# Minibinder replacements against a cyclophilin-like domain

The target is the cyclophilin TM1367-like domain-containing protein from a Candidatus Bathyarchaeota archaeon.

Target sequence: MAVSKIPVKIIVEGLEESEGVLARILSPRTVDAIVRLLPLEGRAGVWQGGVYFAVPLKMGAEKPRETVKMGDLAYWPLGSAFCIFFEDMRPHTPVNLIGQITGSIEVFRRVRSGMRIRVERRID

Starting binder: MSLKKRLVAEAVEEHVRNGGDPLGAVRAYRRFRRNGISEEEAKDMVRAMMLLAQDPELYRRFLAQ

Computed backbone of the complex, before any changes:
């Protein structure tokens, strides 16, 4: 039986760790697929208001959202990417919401293109 | 090199030159479609572009094939 919320650590090369939670209720198929692939790792691309890294996941739209809020975690189907938003914004194409940041959001403003990002399940 | 492989390679190099700007994914999708690539395959090609752009070693292997 899968849990409804999955705590994660978000680790950016050279910066302090942050934390988040993946929430199945937001996009159950997408969240389940991401959890099966954890840990995920990639190199950052940066948006105005967000950070992403490509993941090896083929997933279509699920409850697609045209806007996001500061602290949202999402999967971006067109870019095949795990996304972290540190501002309210409208992504170029819709995203599947998958969770929320629960630790520092401000760390993501310091991410630069090419920095390694790792997301792993947090086990207490 | 096949048309699809050439289109993906060009898109990767452009995406890297533009610093990974996510608008590049939308532009690449549109370019693939203008070249007669089906909607589903164009999405697959954008996915490949995104993964290759962030991984220089994987990109080098892609070119060598």
């Amino acid at each position: 039986m899968a849990v409804s919320k999955i705590p994660v650590k978000i680790i950016v090369e050279g910066l302090e760790e942050s934390e988040g939670v993946l929430a199945r209720i937001l996009s159950p198929r997408t969240v389940d697929a991401i959890v099966r692939l954890l840990p995920l790792e990639g190199r950052a691309g940066v948006w105005q208001g967000g950070v992403y890294f490509a993941v090896p996941l083929k997933m279509g739209a699920e409850k697609p959202r045209e806007t996001v809020k500061m602290g949202d975690l999402a999967y971006w189907p067109l870019g095949s990417a795990f996304c972290i938003f540190f501002e309210d914004m409208r992504p170029h194409t819709p995203v599947n919401l998958i969770g929320q940041i629960t630790g520092s959001i401000e760390v993501f403003r310091r991410v630069r293109s090419g920095m390694r990002i790792r997301v792993e399940r947090r086990i207490d | 090199m096949s048309l699809k492989k050439r289109l993906v390679a060009e898109a990767v190099e452009e995406h890297v030159r533009n610093g990974g700007d996510p608008l590049g994914a939308v532009r690449a999708y549109r370019r693939f479609r203008r070249n007669g690539i089906s909607e589903e395959e164009a999405k697959d090609m954008v996915r490949a572009m995104m993964l290759l752009a962030q991984d220089p070693e994987l990109y080098r292997r892609f070119l060598a094939q």

All structures and outcomes here are computed predictions, and none comes from measurement.

## Trial 1: Arg47→Pro

Problem: Does Arg47→Pro, in the binder's third helix, help or harm predicted binding?

Solution: It harms it greatly. Arginine rests against target Lys58 and Ser80, despite sharing the lysine's charge. With proline, no reliable bound arrangement emerges, probably because proline lacks the backbone NH a helix needs. The starting design remains the reference, the best so far.

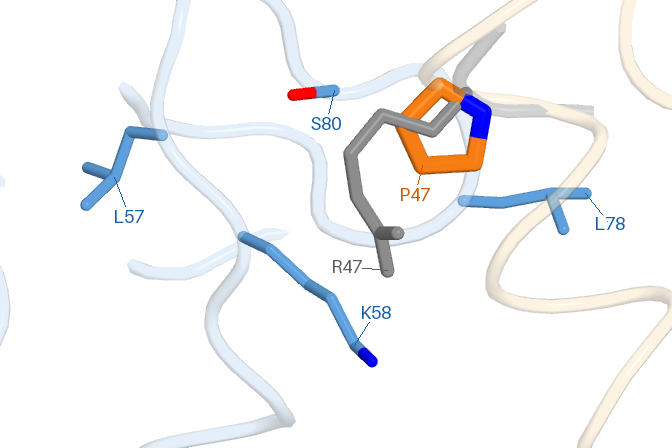
Arg47→Pro beside target Lys58 and Ser80, with the old side chain gray, the new one orange and target residues blue. Here and below, any dashes link polar atoms that lie close in one sampled model; a bond that most other predictions lack is treated as absent in the text.

## Trial 2: Gly20→Phe

Problem: Is modelled binding tighter, looser or the same with Gly20→Phe, in the loop before the second helix?

Solution: Tighter. The backbone hydrogen bond to target Tyr52 persists, and phenylalanine adds contact with target Gly114, plausibly covering surface that glycine leaves bare. Phe20 joins the reference.

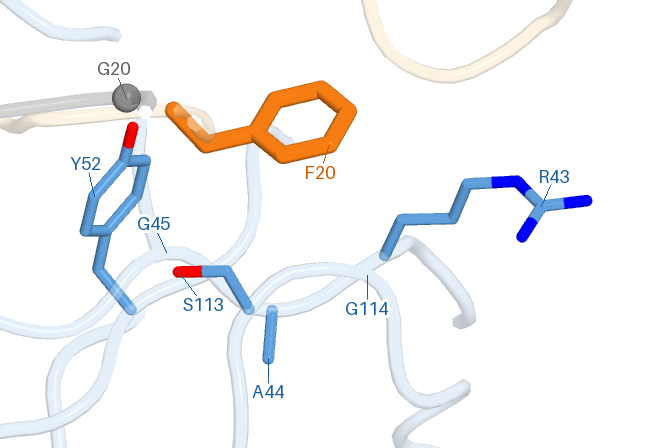
Gly20→Phe with target Tyr52, Ser113 and Gly114.

## Trial 3: Pro22→Asn

Problem: Is Pro22→Asn, in the second helix, predicted to be better than the reference, worse or the same?

Solution: Far worse. Proline nestles against target Val46, Trp47, Tyr52 and Trp76, whereas the asparagine variant cannot be placed with confidence. A polar amide probably suits this largely aromatic pocket poorly.

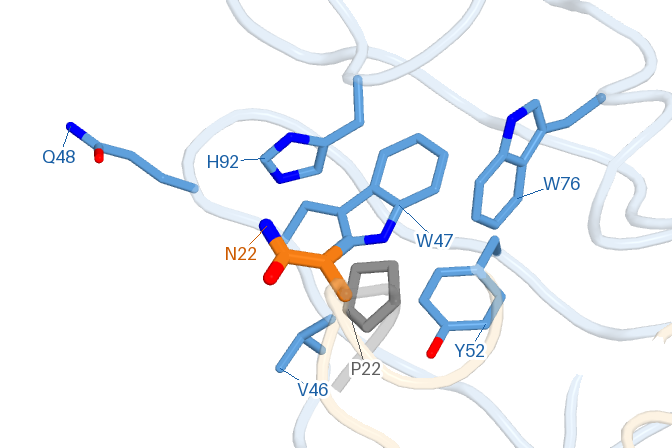
Pro22→Asn with target Val46, Trp47, Tyr52 and Trp76.

## Trial 4: Pro22→Met

Problem: Does Pro22→Met help or harm computed binding?

Solution: It harms it severely. Methionine keeps target Trp47 and Trp76 and reaches Pro91, but leaves Val46 and Tyr52. The binder shifts. Despite some new contacts, its His15 and Phe20 lose hydrogen bonds to target Tyr52, and its Gly19 loses one to target Ser113. Methionine is nonpolar but seems too long.

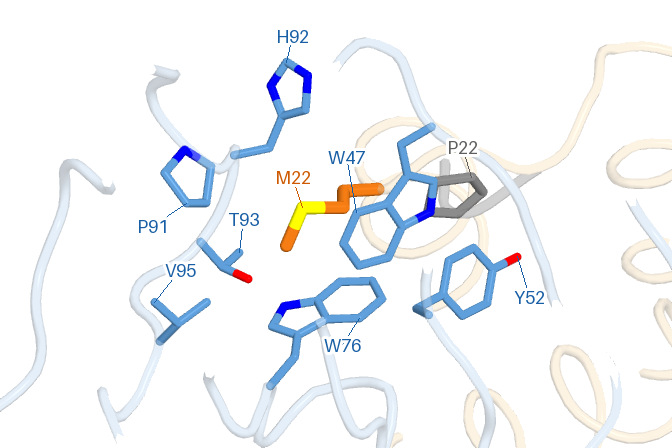
Pro22→Met with target Trp47, Tyr52, Trp76 and Pro91.

## Trial 5: Gln54→Arg

Problem: Should we expect tighter, looser or unchanged binding from Gln54→Arg, in the third helix?

Solution: Much looser, as predicted. Glutamine lies against target Gly42, Arg43 and Ala54, hydrogen-bonding to the backbone of the last two. Arginine yields no dependable complex, perhaps because it is longer and brings positive charge toward target Arg43.

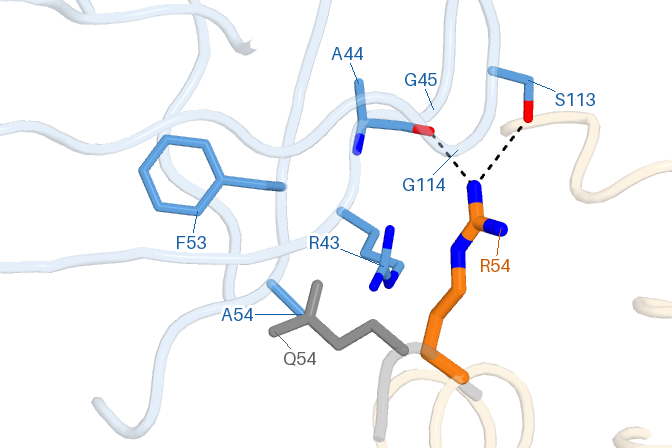
Gln54→Arg with target Arg43, Phe53 and Ala54.

## Trial 6: Leu51→Asp

Problem: Does Leu51→Asp, in the third helix, make the predicted complex better, worse or no different?

Solution: Far worse. Leucine covers target Ala54, Val55 and Pro56, and with aspartate the binder finds no convincing position. This nonpolar patch probably cannot repay the cost of stripping water from a carboxylate.

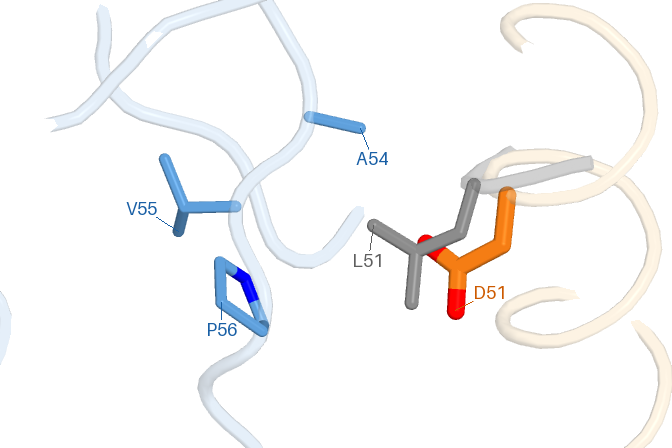
Leu51→Asp with target Ala54, Val55 and Pro56.

## Trial 7: Phe20→Thr

Problem: Is Phe20→Thr a help or a harm to modelled binding?

Solution: A harm. Threonine keeps the backbone bond to target Tyr52 and trades the Gly114 contact for a hydrogen bond to target Ser113. Binder Ala25 gains contact with target Leu78, but binder Gly19 loses its bond to Ser113, and Gln54 its bond to target Arg43. The new interactions apparently fall short of the old.

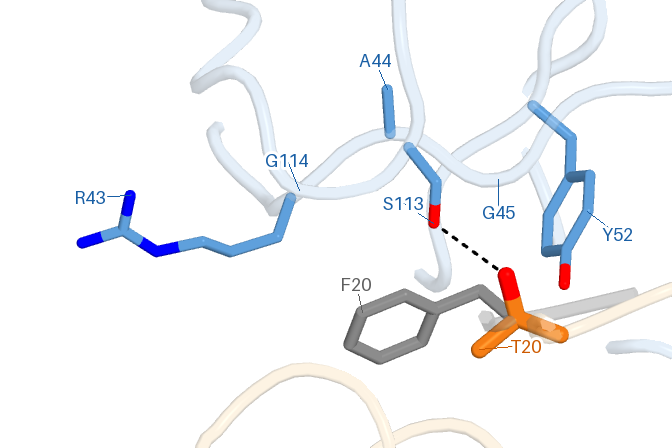
Phe20→Thr with target Tyr52, Ser113 and Gly114.

## Trial 8: Pro22→Ala

Problem: With Pro22→Ala, is predicted binding tighter, looser or the same?

Solution: Tighter. Alanine still touches target Trp47, Tyr52 and Trp76, and both it and binder Phe20 now make backbone-to-backbone hydrogen bonds with target Val46. Removing proline's ring frees an NH. The three larger replacements free it too, so alanine's small size probably lets the backbones meet. Ala22 is carried forward.

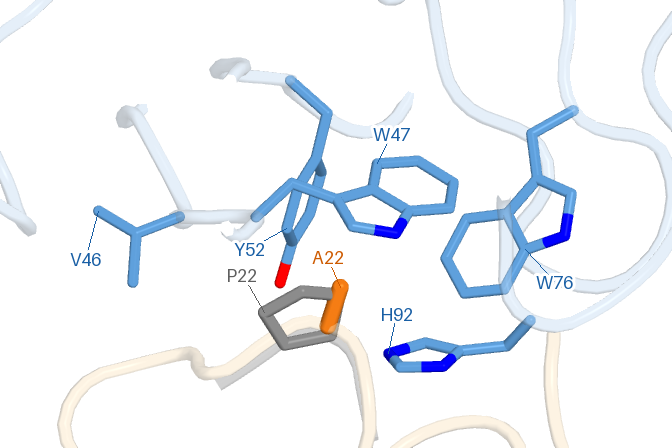
Pro22→Ala with target Val46, Trp47, Tyr52 and Trp76.

## Trial 9: Arg47→Glu

Problem: Is the Arg47→Glu variant computed to bind better than the reference, worse or the same?

Solution: Worse. Charge reversal might promise a salt bridge with target Lys58, but none forms. Glutamate touches only target Ser80, and binder Phe20 leaves target Gly114. One possibility is that a second acid sits poorly near binder Asp44, which already pairs with that lysine.

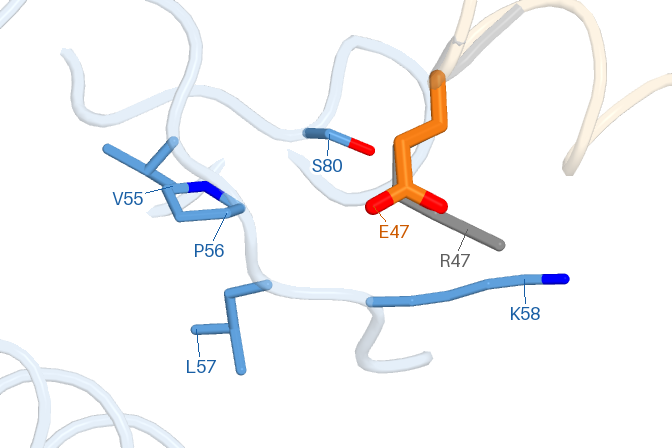
Arg47→Glu with target Lys58 and Ser80.

## Trial 10: Asp21→Gln

Problem: Does Asp21→Gln, in the loop before the second helix, help or harm predicted binding?

Solution: It helps. Both residues only graze target Val46 and Tyr52, and binder Phe20 loses its contact with target Gly114, so that contact appears dispensable. The contacts do not explain the gain. Gln21 enters the reference.

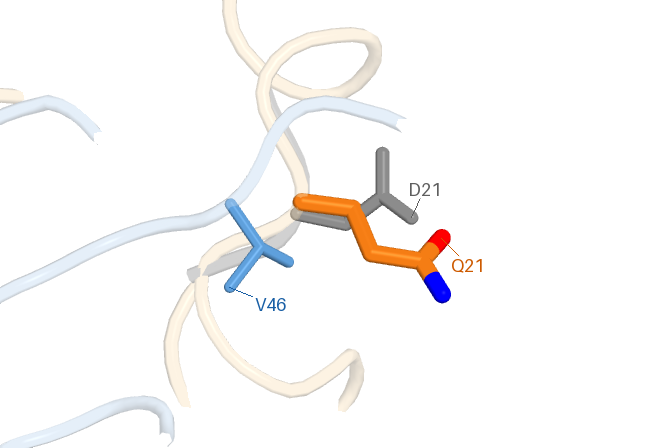
Asp21→Gln near target Val46.

## Trial 11: Gln54→Ile

Problem: Does Gln54→Ile leave modelled binding tighter, looser or the same?

Solution: Much looser. Isoleucine touches target Arg43 and bonds to it through its own backbone, but has no amide to replace glutamine's side-chain hydrogen bonds. Contacts with target Gly42 and Ala54 vanish, and binder Leu51 leaves target Val55 and Pro56, suggesting that glutamine anchors this stretch of helix.

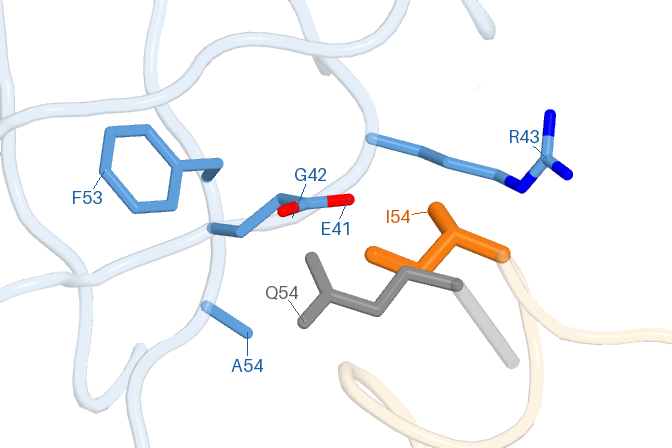
Gln54→Ile with target Gly42, Arg43 and Ala54.

## Trial 12: Ala22→Glu

Problem: Is the prediction for Ala22→Glu better, worse or the same?

Solution: Far worse. Glutamate stays against target Trp47 and Trp76 and gains hydrogen bonds to His92, but loses Tyr52. Both backbone bonds to target Val46 disappear, and binder Leu23 and Val26 lose their hydrogen bond and packing, respectively, with His92. A larger, charged group seems to disrupt the close fit.

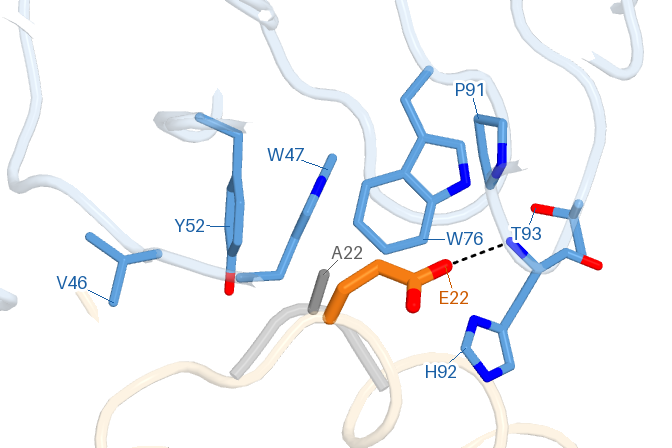
Ala22→Glu with target Val46, Trp47, Tyr52, Trp76 and His92.

## Trial 13: Gln54→Glu

Problem: Does Gln54→Glu help or harm computed binding?

Solution: It harms it greatly. Glutamate merely rests on target Arg43, with both hydrogen bonds gone. Binder Leu51 loses target Pro56, though Val26 gains target Leu78. Glutamate has glutamine's shape but cannot donate a side-chain hydrogen bond, so the neutral amide probably matters.

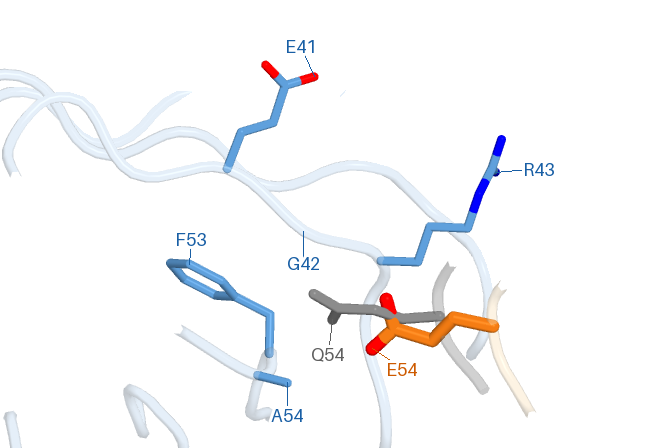
Gln54→Glu with target Gly42, Arg43 and Ala54.

## Trial 14: Met50→Thr

Problem: Is binding predicted to tighten, loosen or hold with Met50→Thr, in the third helix?

Solution: It loosens. Methionine spans target Tyr52 and Gly79. Threonine keeps Gly79 and hydrogen-bonds to its backbone, but no longer reaches Tyr52. Nonpolar contact with the ring seems worth more than the added bond.

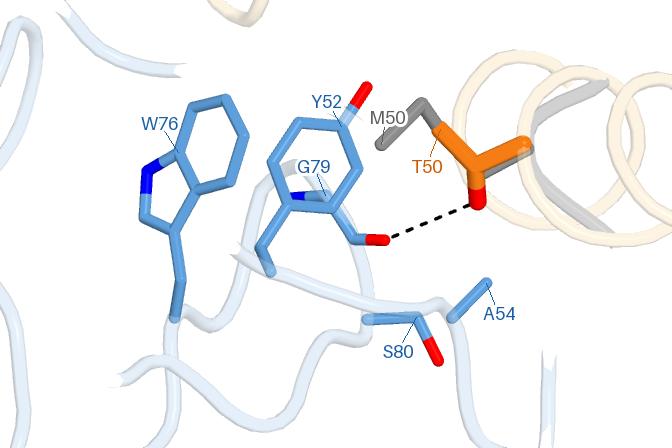
Met50→Thr with target Tyr52 and Gly79.

## Trial 15: Arg47→Lys

Problem: Is Arg47→Lys better, worse or the same for modelled binding?

Solution: About the same. Lysine keeps the positive charge and the contacts with target Lys58 and Ser80, and adds target Pro56 and Leu57 without evident benefit. The reference retains arginine.

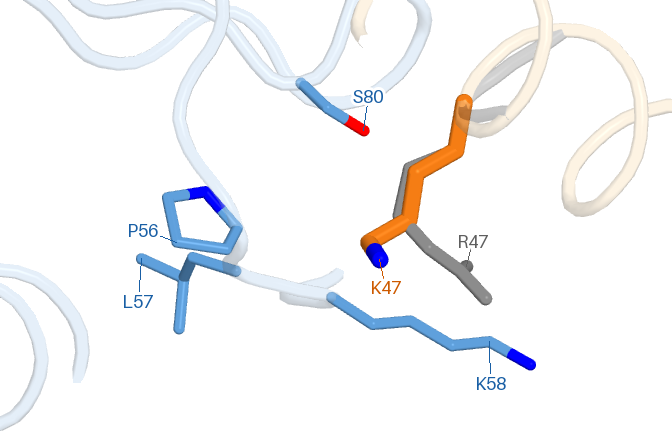
Arg47→Lys with target Pro56, Leu57, Lys58 and Ser80.

## Trial 16: Arg47→Ser

Problem: Does Arg47→Ser help or harm predicted binding?

Solution: Neither, really. Serine exchanges arginine's packing for a hydrogen bond to target Ser80 and removes the like charge beside target Lys58. These effects may cancel or simply be small; neither length nor positive charge appears necessary. Arginine stays.

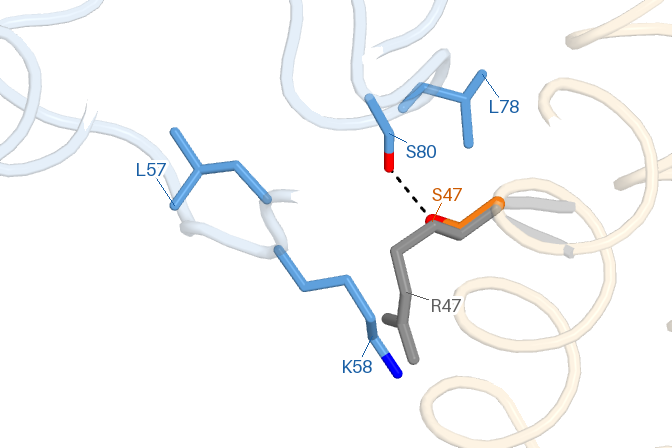
Arg47→Ser with target Lys58 and Ser80.

## Trial 17: Asp44→Val

Problem: Is computed binding tighter, looser or the same with Asp44→Val, in the third helix?

Solution: Looser. Aspartate forms a salt bridge with target Lys58, which uncharged valine only brushes. Losing that pair is the likely cause, and Asp44 stays.

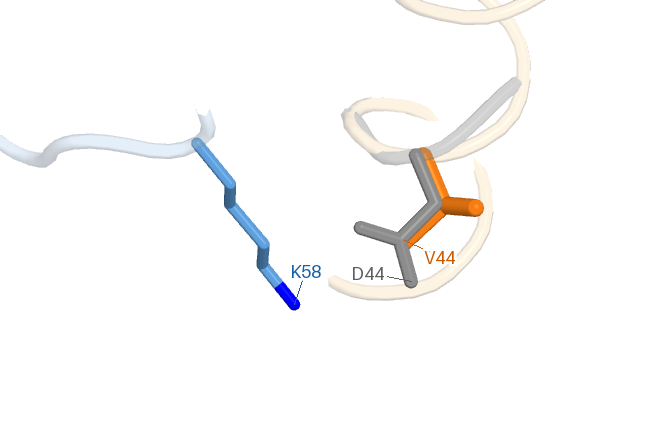
Asp44→Val with target Lys58.

## The resulting design

The best design carries Gly20→Phe + Asp21→Gln + Pro22→Ala. Its modelled interface is confident, and it is predicted to bind far better than the starting binder.

Final binder: MSLKKRLVAEAVEEHVRNGFQALGAVRAYRRFRRNGISEEEAKDMVRAMMLLAQDPELYRRFLAQ

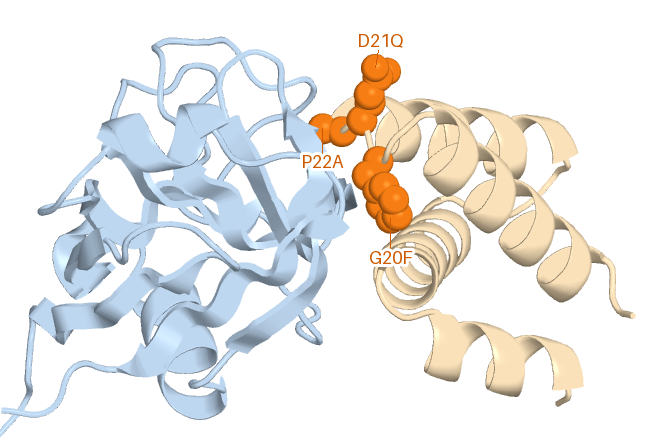
The whole final complex, with the target pale blue, the binder pale orange and side chains that differ from the start as orange spheres.

## What the target wants

Around target Val46, Trp47, Tyr52 and Trp76, the predictions favor a small, nonpolar residue at binder position 22, with alanine allowing backbone pairing with Val46. They prefer phenylalanine to glycine or threonine at 20 and, for unclear reasons, glutamine to aspartate at 21.

Along the third helix, they favor an acid at 44 for target Lys58, a long nonpolar side chain at 50 for target Tyr52, and a hydrophobic one at 51 for target Ala54 through Pro56. Position 54 calls for glutamine's amide against the backbone of target Arg43 and Ala54, while 47 accepts arginine, lysine or serine.

The predictions argue most strongly against larger or polar residues at 22, proline at 47, aspartate at 51, and arginine, isoleucine or glutamate at 54. They also disfavor glutamate at 47, valine at 44, and giving up existing packing at 20 or 50 for a threonine hydrogen bond.